Interviewer: A tyrosine on the target, next to an arginine in one of its helices, touches two separate parts of our starting design, a 65-residue minibinder. The target is an HD domain-containing protein from a Candidatus Bathyarchaeota archaeon.

Target sequence: MSEIKLPSRKKCFNLMKKYNVPENILRHSLTVNKFANQLANSLIAKGELINKILVDRASLLHDIGKFKALSKGGFHEEEGYKILKKEGLNEIANIVKKHSLFSVLSENETPVTWEEKIVFYADKRVNEDKIVTLEKRINYLKKRYGKNKKILKRIKAAEPLIYQIEKELFDKINK

Starting binder: MKSYEEMIKDVTEKFNKEGETEEVKNMLKDIFGEESVEDLLFLLRKAKEKGVKVNPLGLIPPLFQ

Predicted complex (target, then binder):
């Protein structure tokens, strides 16, 4: 079985520069990274088996597809997946593919592993470069996209599933 | 009365042609709300900096393809 190696943090920052990640998204990603690492440390302290380096690198790179999606008209998690596969970072690519708001509505894209759930959840707890409640984050998204009834319906459908992930994480952390 | 998709197409075409004007900012505010405008402008400014045209579908999350 071949050993899968993860990029250094320096490599991650170089990749974000290579793929034109704007400054606001970089600041957002750093905040998500800090919170994701705190969540991973808390779960490890409670006995869960978690690849801490994978969480660190995937949270840093989770929005790497944001600029490409803007120009191509695609989904930033799918463009991020493609970028990371091209760069040979398959385990990170799999996490990034599952981090979008609507991933929880899809059997194939819903977060399953602790690493996947941590990155997904941490991203939903960060608005710009600040940690916020899920309620505040979801209300922001409803306002931003609320003129489109189909998008709003999907946000409302995703909402209880996102709270289930929060409950799962904090039930373990608080034991 | 323009649809949500027509409004997004209009603002992206205007931005691609004219850049960050007050009209573009007002159009973004009308579509996405005032609190979203600065976040969107960061992305749009990066596109202008790199000489890349913005695709209308790049401003909305996955909906229908």
């Amino acid at each position: 079985m071949s050993e899968i190696k993860l990029p250094s943090r320096k490599k991650c920052f170089n990749l974000m520069k290579k793929y034109n990640v704007p400054e606001n998204i970089l600041r957002h990603s750093l905040t998500v990274n800090k919170f994701a690492n705190q969540l991973a440390n808390s779960l490890i302290a409670k006995g869960e088996l978690i690849n801490k380096i994978l969480v660190d690198r995937a949270s840093l790179l989770h929005d790497i597809g944001k600029f490409k999606a803007l120009s191509k008209g695609g989904f930033h998690e799918e463009e991020g997946y493609k970028i990371l596969k091209k760069e040979g970072l398959n385990e990170i690519a799999n996490i990034v593919k599952k981090h979008s708001l609507f991933s929880v509505l899809s059997e194939n894209e819903t977060p399953v592993t602790w690493e996947e759930k941590i990155v997904f959840y941490a991203d939903k707890r960060v608005n710009e470069d600040k940690i916020v409640t899920l309620e505040k984050r979801i209300n922001y998204l409803k306002k931003r996209y609320g003129k489109n009834k189909k998008i709003l319906k999907r946000i409302k459908a995703a909402e209880p599933l996102i709270y289930q992930i929060e409950k799962e994480l904090f039930d373990k952390i608080n034991k | 009365m323009k649809s949500y998709e027509e409004m997004i197409k209009d603002v992206t075409e205007k931005f691609n042609k004219e850049g960050e004007t007050e009209e573009v900012k007002n159009m973004l505010k009308d579509i996405f709300g005032e609190e979203s405008v600065e976040d969107l402008l960061f992305l749009l400014r990066k596109a202008k900096e790199k000489g890349v045209k913005v695709n209308p579908l790049g401003l909305i999350p996955p909906l229908f393809q």

How do they meet?

Designer: All structures and outcomes here are computed, with nothing measured in an assay. That tyrosine is the target's Tyr145, and the binder's Phe32 and Pro61 rest against it. The binder's third helix runs past the target's Asn24 and Pro22 toward Phe67, and the stretch after it lies along the target's Leu70 and Gly73. Each step makes one or more swaps in the baseline, the best binder so far.

Interviewer: Does p.Glu35Arg impair binding?

Designer: No, predicted binding is left intact. Glu35 only grazes the target's Tyr140 and Lys143, and arginine only grazes its Glu128. Neither is much engaged in this pose, which may be why reversing the charge matters so little. The baseline stays.

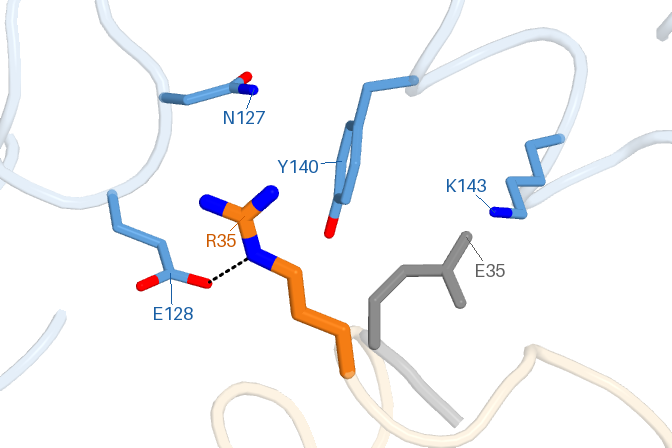
The p.Glu35Arg swap near the target's Glu128, Tyr140 and Lys143, with the old side chain gray, the new one orange and target residues blue. In every panel, a dashed line is a polar contact in that particular model; some don't hold up in repeat predictions, and the text doesn't count them.

Interviewer: Assume p.Phe42Trp is introduced. Is binding predicted to drop?

Designer: No, it's predicted to stay about level. Phenylalanine lies against the target's Asn24, and tryptophan reaches Glu23 as well. Those are polar neighbors, so a larger ring probably finds little greasy surface to bury. Phe42 remains.

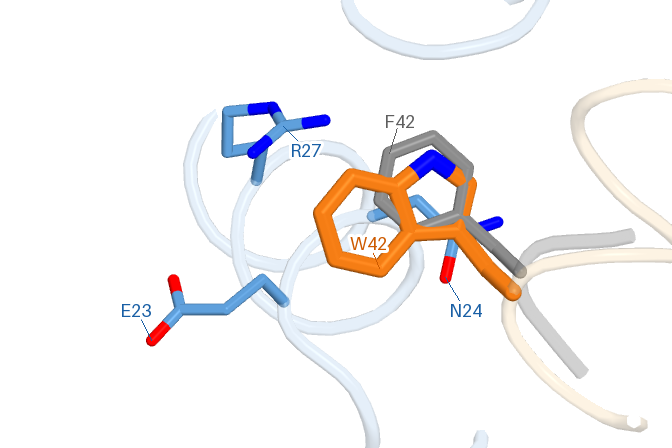
The p.Phe42Trp swap beside the target's Glu23, Asn24 and Arg27.

Interviewer: Does p.Phe32Val make the binder stickier?

Designer: No, far less sticky, by prediction. Phe32 sits in the second helix, against the target's Arg144 and Tyr145, and with valine no reliable complex emerges. A flat ring suits both an arginine and a tyrosine, and short, branched valine presumably can't cover them. It might also support the binder's own fold less well. The swap is dropped.

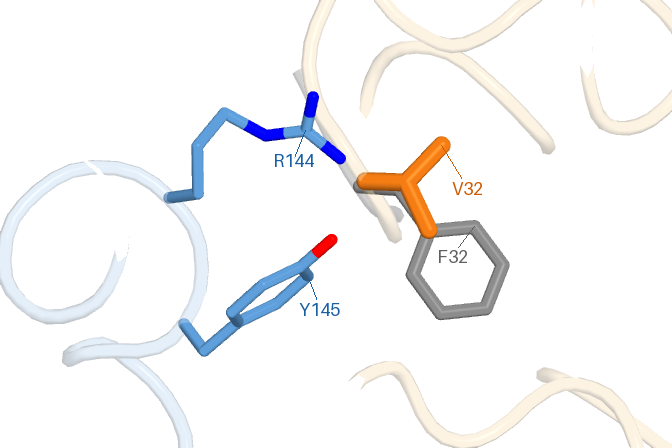
The p.Phe32Val swap with the target's Arg144 and Tyr145.

Interviewer: Sort the combination of p.Leu43Phe, p.Pro61Tyr, p.Pro62Leu and p.Gln65Ser into a bin: stronger binder, weaker binder or no change.

Designer: A stronger binder, as modelled, and all four swaps enter the baseline. In the third helix, Leu43 touches the target's Pro22, while phenylalanine extends to Ile25, Lys66 and Leu70 too. In the fourth helix, position 61 moves from the target's Tyr145 to Phe75 and Ile151, and position 62 from Phe75 to Leu70. The terminal residue gives up Phe75 for hydrogen bonds with the target's Leu101, Lys124 and Arg137.

The binder's Ile60 also gains a backbone hydrogen bond to the target's Tyr145. Fuller hydrophobic packing and a tail freed of two prolines could both contribute, but no single swap can take the credit.

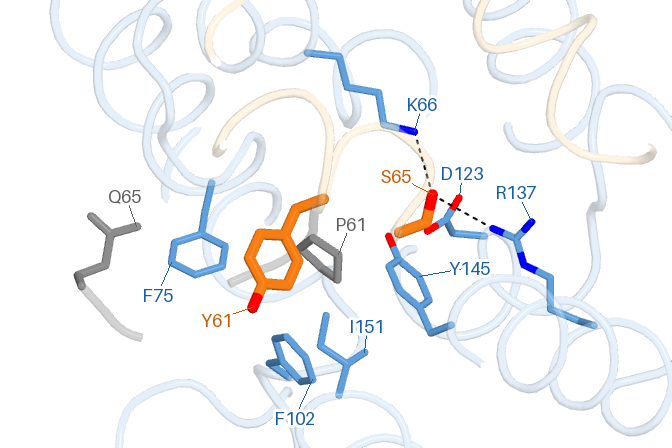
The p.Gln65Ser and p.Pro61Tyr swaps, with the old binder laid onto the new pose, near the target's Phe75, Arg137, Tyr145 and Ile151.

Interviewer: Would p.Phe64Leu hurt how it sticks?

Designer: No, it's expected to help, actually. Phe64, in the tail, nestles among the target's Leu101, Phe102, Tyr145 and Ile155. Leucine keeps those, adds Ile151, and trades a backbone hydrogen bond with His76 for one with Tyr145. I infer that a smaller, more pliable side chain settles better into this hydrophobic pocket. Leu64 joins the baseline.

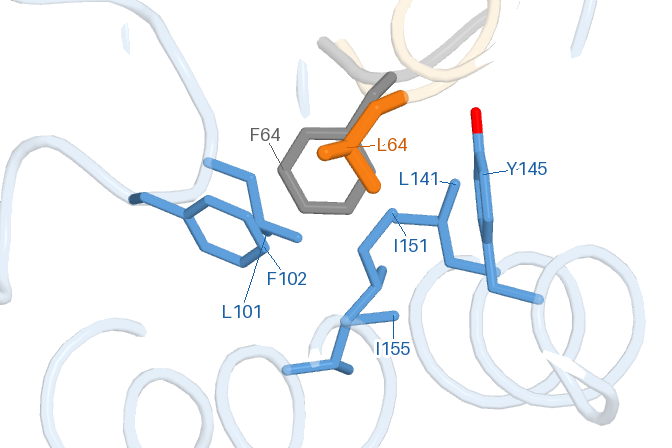
The p.Phe64Leu swap among the target's Leu101, Phe102, Tyr145, Ile151 and Ile155.

Interviewer: Does p.Leu64Met impair binding?

Designer: No, computed binding is about the same. Methionine fills much the same pocket, though without leucine's contact with the target's Ile151 or its backbone bond to Tyr145. So those particular contacts look dispensable, and what both residues offer over phenylalanine may be a flexible, nonaromatic shape. Leucine stays.

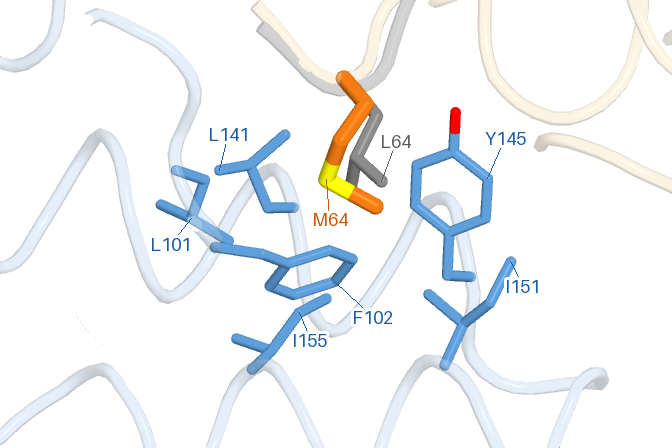
The p.Leu64Met swap among the target's Leu101, Phe102, Tyr145 and Ile155.

Interviewer: Suppose we introduce p.Asn55Asp. Does predicted binding drop?

Designer: No, it holds level. Both residues, in the loop before the fourth helix, bond backbone to backbone with the target's Leu70 and lie along Lys72 and Gly73. Only the contact with Ser71 goes. A main-chain bond doesn't need a particular side chain, which probably explains the tolerance. Asn55 is retained.

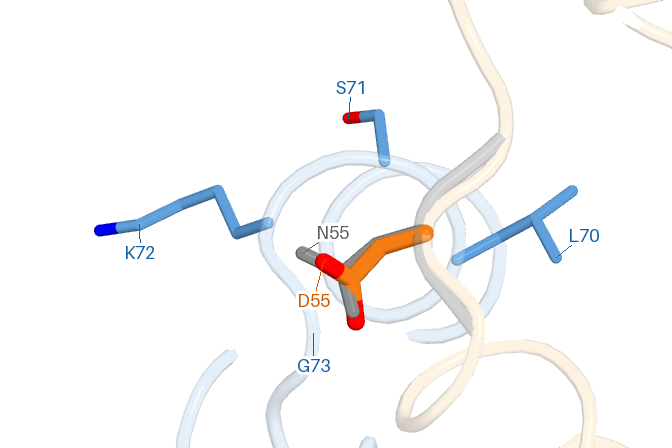
The p.Asn55Asp swap beside the target's Leu70, Ser71, Lys72 and Gly73.

Interviewer: Is the binder stickier with p.Leu63Ile?

Designer: No, it's predicted to be less sticky. Both side chains lean on the target's Arg144, but isoleucine lacks leucine's backbone hydrogen bond to it, and the binder's neighboring Leu64 loses touch with the target's Ile155. Branching so near the backbone may nudge the tail out of position. We keep leucine.

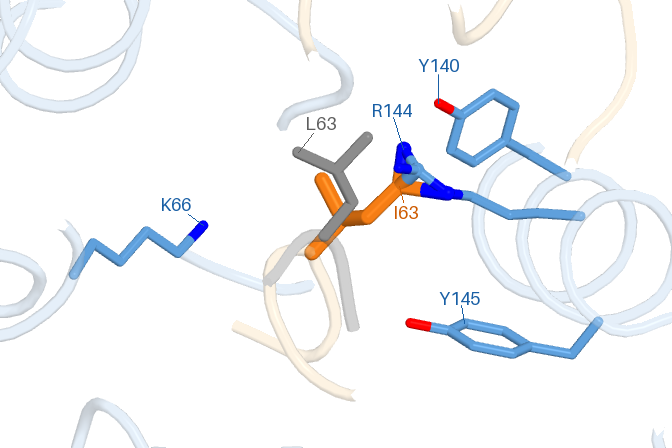
The p.Leu63Ile swap near the target's Tyr140, Arg144 and Tyr145.

Interviewer: Which bin takes p.Met7Tyr, p.Ala47Ile, p.Lys50Phe and p.Leu62Trp together: stronger, weaker or unchanged?

Designer: Much weaker, in the prediction. Position 7 goes from brushing the target's Lys147 to no stable contact. Ile47 adds the target's Leu70 to alanine's Phe67, and Phe50 keeps lysine's partners, Asn20 and Phe67. Trp62 still meets Leu70 but loses a backbone bond to the target's Lys66. Meanwhile, the binder's Phe32 comes away from both Arg144 and Tyr145 on the target. The added bulk may shift the whole binder, though I can't blame any one swap. None is kept.

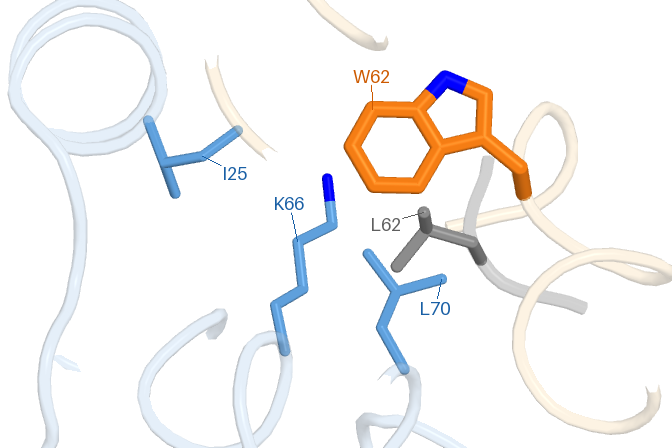
The p.Leu62Trp swap near the target's Ile25, Lys66 and Leu70.

Interviewer: Would combining p.Phe43Leu, p.Ala47Pro, p.Gly58Ala and p.Ile60Leu hurt?

Designer: Yes, it's predicted to hurt. Leu43 holds the target's Pro22 and Ile25 but falls short of Lys66 and Leu70. Pro47 and Ala58 each gain contact with Leu70, while Leu60 loses the backbone bond to the target's Tyr145. The binder's Val52 also leaves the target's Phe67 and Ser71. Thinner packing at 43 or a proline straining the third helix could be responsible, but the effects can't be separated. The baseline stands.

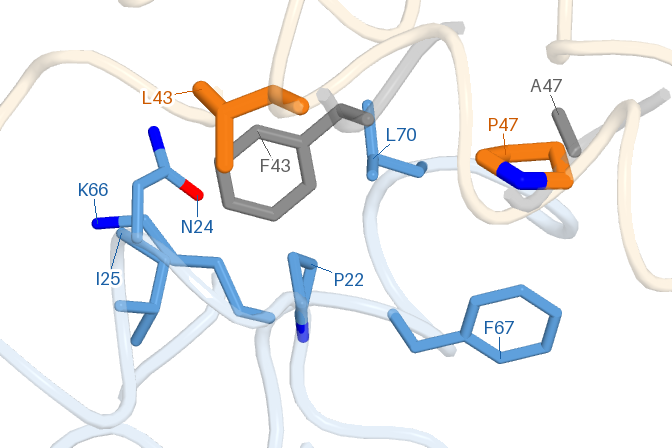
The p.Phe43Leu and p.Ala47Pro swaps near the target's Pro22, Ile25, Lys66, Phe67 and Leu70.

Interviewer: Does p.Lys46Arg impair binding?

Designer: No, modelled binding is essentially intact. Arginine rests on the target's Asn20 and Phe67 as lysine does, and adds hydrogen bonds to the backbone of Asn20 and Val21. Such bonds compete with water, so they may bring little net gain. Lys46 stays.

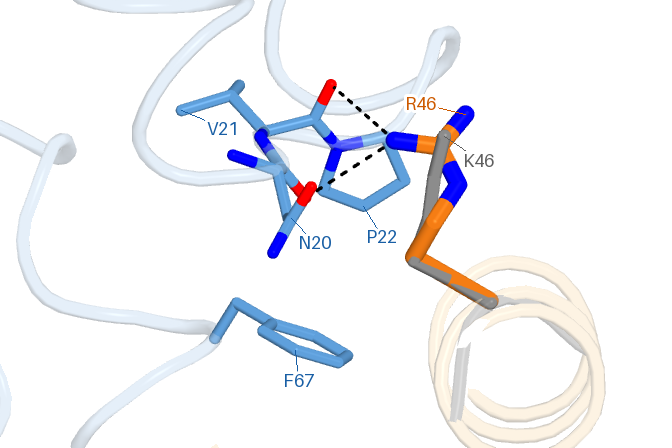
The p.Lys46Arg swap beside the target's Asn20, Val21 and Phe67.

Interviewer: Assume p.Gly58Ser. Is binding predicted to drop?

Designer: Yes, it's predicted to drop. Gly58, in the fourth helix, skims the target's Ala69, Leu70, Gly73 and Gly74. Serine hydrogen-bonds to the backbone there, yet the binder's Leu57 loses the target's Gly73, and its Leu59 loses Leu70. Even a small side chain seems to wedge these surfaces apart, so glycine remains.

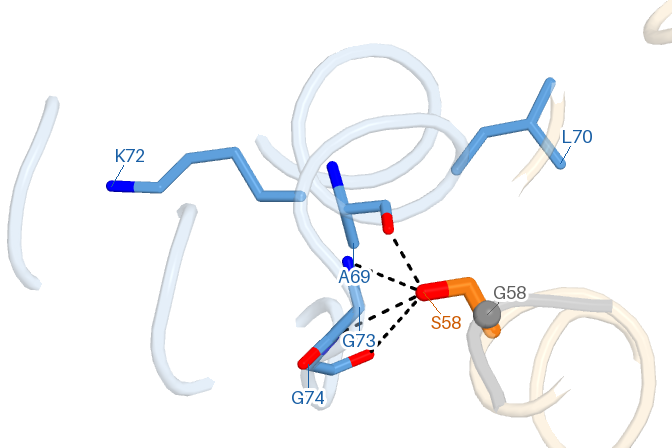
The p.Gly58Ser swap against the target's Ala69, Leu70, Gly73 and Gly74.

Interviewer: Do p.Ile31Ala, p.Phe32Leu, p.Glu35Tyr and p.Lys53Asn together make it stickier?

Designer: No, the prediction is far less sticky, with no trustworthy pose to inspect. In the baseline, Ile31 and Lys53 hardly reach the target, whereas Glu35 now lies on its Tyr140 and forms a salt bridge with its Lys143. Given the valine result, I suspect the loss of the binder's Phe32 ring, but this step doesn't isolate it. All four are discarded.

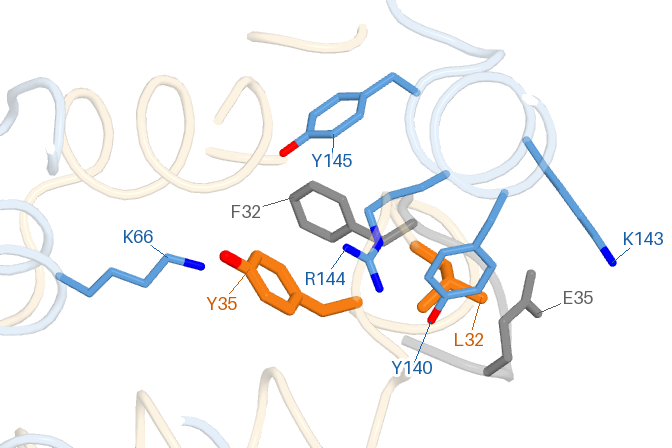
The p.Glu35Tyr and p.Phe32Leu swaps, with the variant laid onto the earlier design's pose, near the target's Tyr140, Lys143, Arg144 and Tyr145.

Interviewer: Stronger, weaker or no change: where does p.Lys53Glu go?

Designer: No real change is predicted. Either residue at this loop position only brushes the target's Ser71, so its charge probably faces mostly water. The baseline keeps lysine.

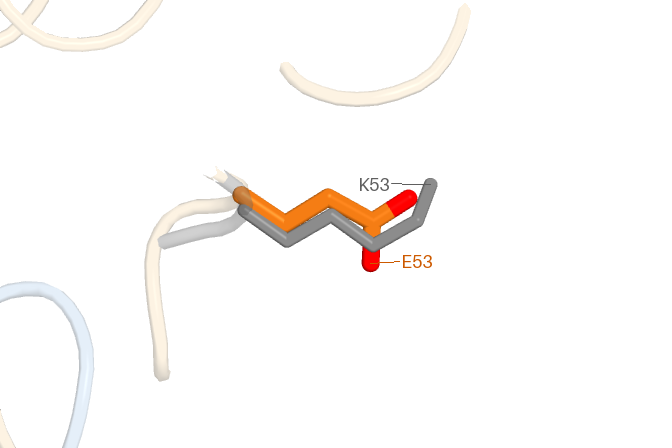
The p.Lys53Glu swap, with no target residue close enough to be drawn.

Interviewer: Would p.Asp39Glu hurt how it sticks?

Designer: No, likely no real effect on predicted binding. Asp39, in the third helix, has backbone and side-chain hydrogen bonds with the target's Asn24. Glutamate keeps the backbone bond and exchanges the other for a salt bridge with the target's Arg144. Both sit near the like charge of the target's Glu128. It looks like an even trade, and Asp39 stays.

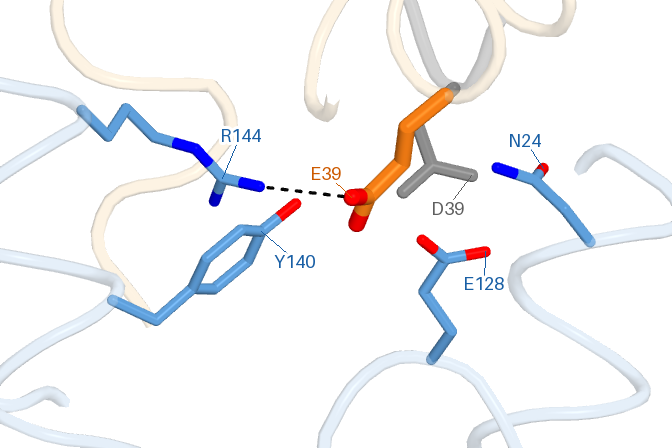
The p.Asp39Glu swap among the target's Asn24, Glu128 and Arg144.

Interviewer: Does p.Leu57Ile impair binding?

Designer: No, it's computed to leave binding intact. Both residues cover the target's Gly73, which has no side chain and presumably asks for no precise shape in return. Leu57 is retained.

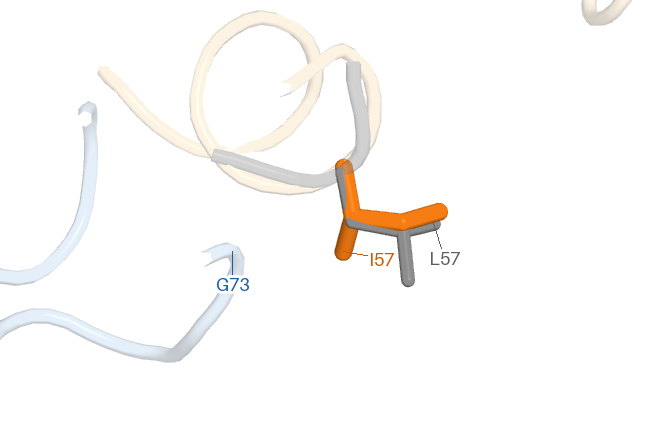
The p.Leu57Ile swap beside the target's Gly73.

Interviewer: Say p.Phe32Leu, p.Ser36Asp, p.Gly58Ala and p.Ile60Leu go in together. Does predicted binding drop?

Designer: Yes, steeply, and no dependable complex forms. The swaps touch the binder's Phe32 ring, its Ser36 hydrogen bond to the target's Arg144, the close approach at Gly58 and Ile60's backbone bond to the target's Tyr145. Every variant lacking Phe32 loses its pose, which is suggestive, although the other swaps could contribute here. The baseline is unchanged.

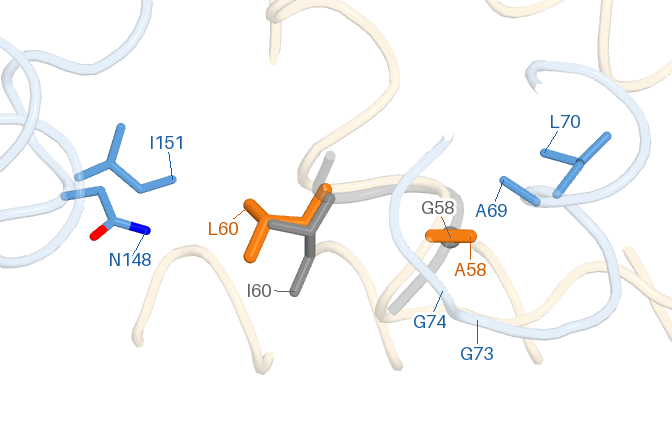
The p.Gly58Ala and p.Ile60Leu swaps near the target's Leu70, Gly73, Asn148 and Ile151.

Interviewer: Does p.Asp39His make it stickier?

Designer: No, about equally sticky in the prediction. Histidine preserves the hydrogen bonding to the target's Asn24, rests against it, and removes the like-charge pairing with the target's Glu128. That repulsion apparently costs little. Aspartate, glutamate and histidine all keep the backbone bond, which may be what counts. Asp39 remains.

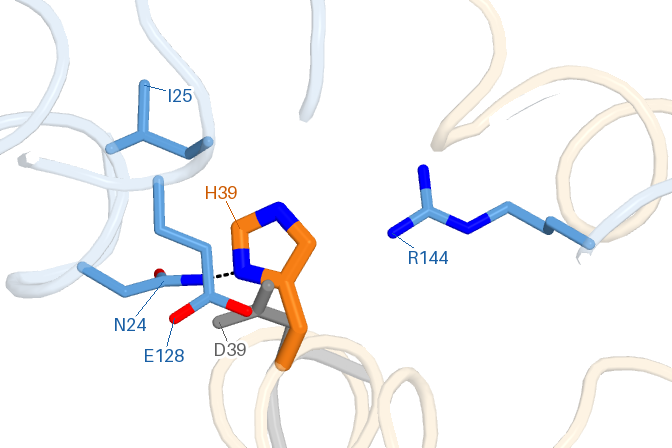
The p.Asp39His swap near the target's Asn24, Glu128 and Arg144.

Interviewer: And which bin for p.Leu59Ala: stronger, weaker or no change?

Designer: A far weaker binder, as modelled. Leu59 presses on the target's Leu70, which alanine scarcely reaches. That contact also lapses harmlessly with p.Glu35Arg, so it may not be the whole explanation. Leucine could also brace the binder's fourth helix. It stays.

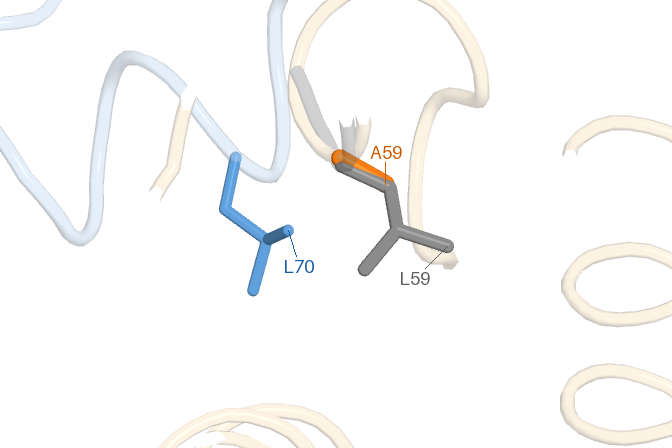
The p.Leu59Ala swap beside the target's Leu70.

Interviewer: Which design comes out best overall?

Designer: The one carrying p.Leu43Phe, p.Pro61Tyr, p.Pro62Leu, p.Phe64Leu and p.Gln65Ser. Its predicted binding is far better than the starting design's, and its interface is modelled with confidence.

Final binder: MKSYEEMIKDVTEKFNKEGETEEVKNMLKDIFGEESVEDLLFFLRKAKEKGVKVNPLGLIYLLLS

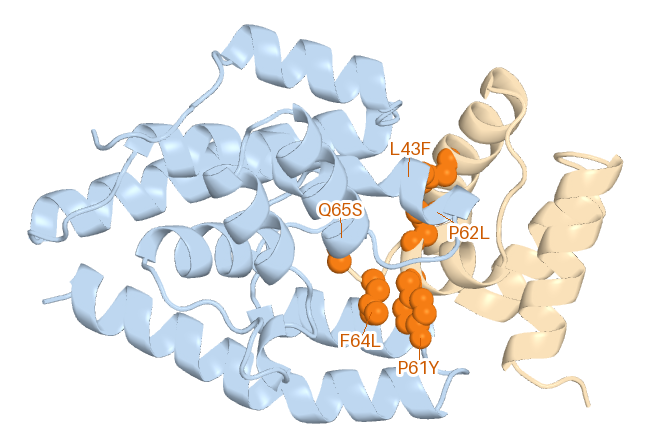
The whole final complex, with the target pale blue, the binder pale orange and the side chains that differ from the start as orange spheres.

Interviewer: So what does this target want from a binder?

Designer: The predictions favor fitted hydrophobic contact in three places. The target's Arg144 and Tyr145 suit an aromatic ring at binder position 32, with leucine preferred to isoleucine at 63. The pocket around the target's Leu101, Phe102 and Ile155 favors leucine or methionine over phenylalanine at 64. Around the target's Leu70, the binder does best with leucine at 59 and glycine at 58. Phe43, Tyr61, Leu62 and Ser65 are favored too, but only as a group.

Binder positions 39, 42, 46, 53, 55 and 57 tolerate the alternatives tried, and extra hydrogen bonds or a salt bridge there bring no predicted gain. The predictions argue against shrinking the binder's Phe32 or Leu59, crowding its Gly58, or adding several bulky side chains at once.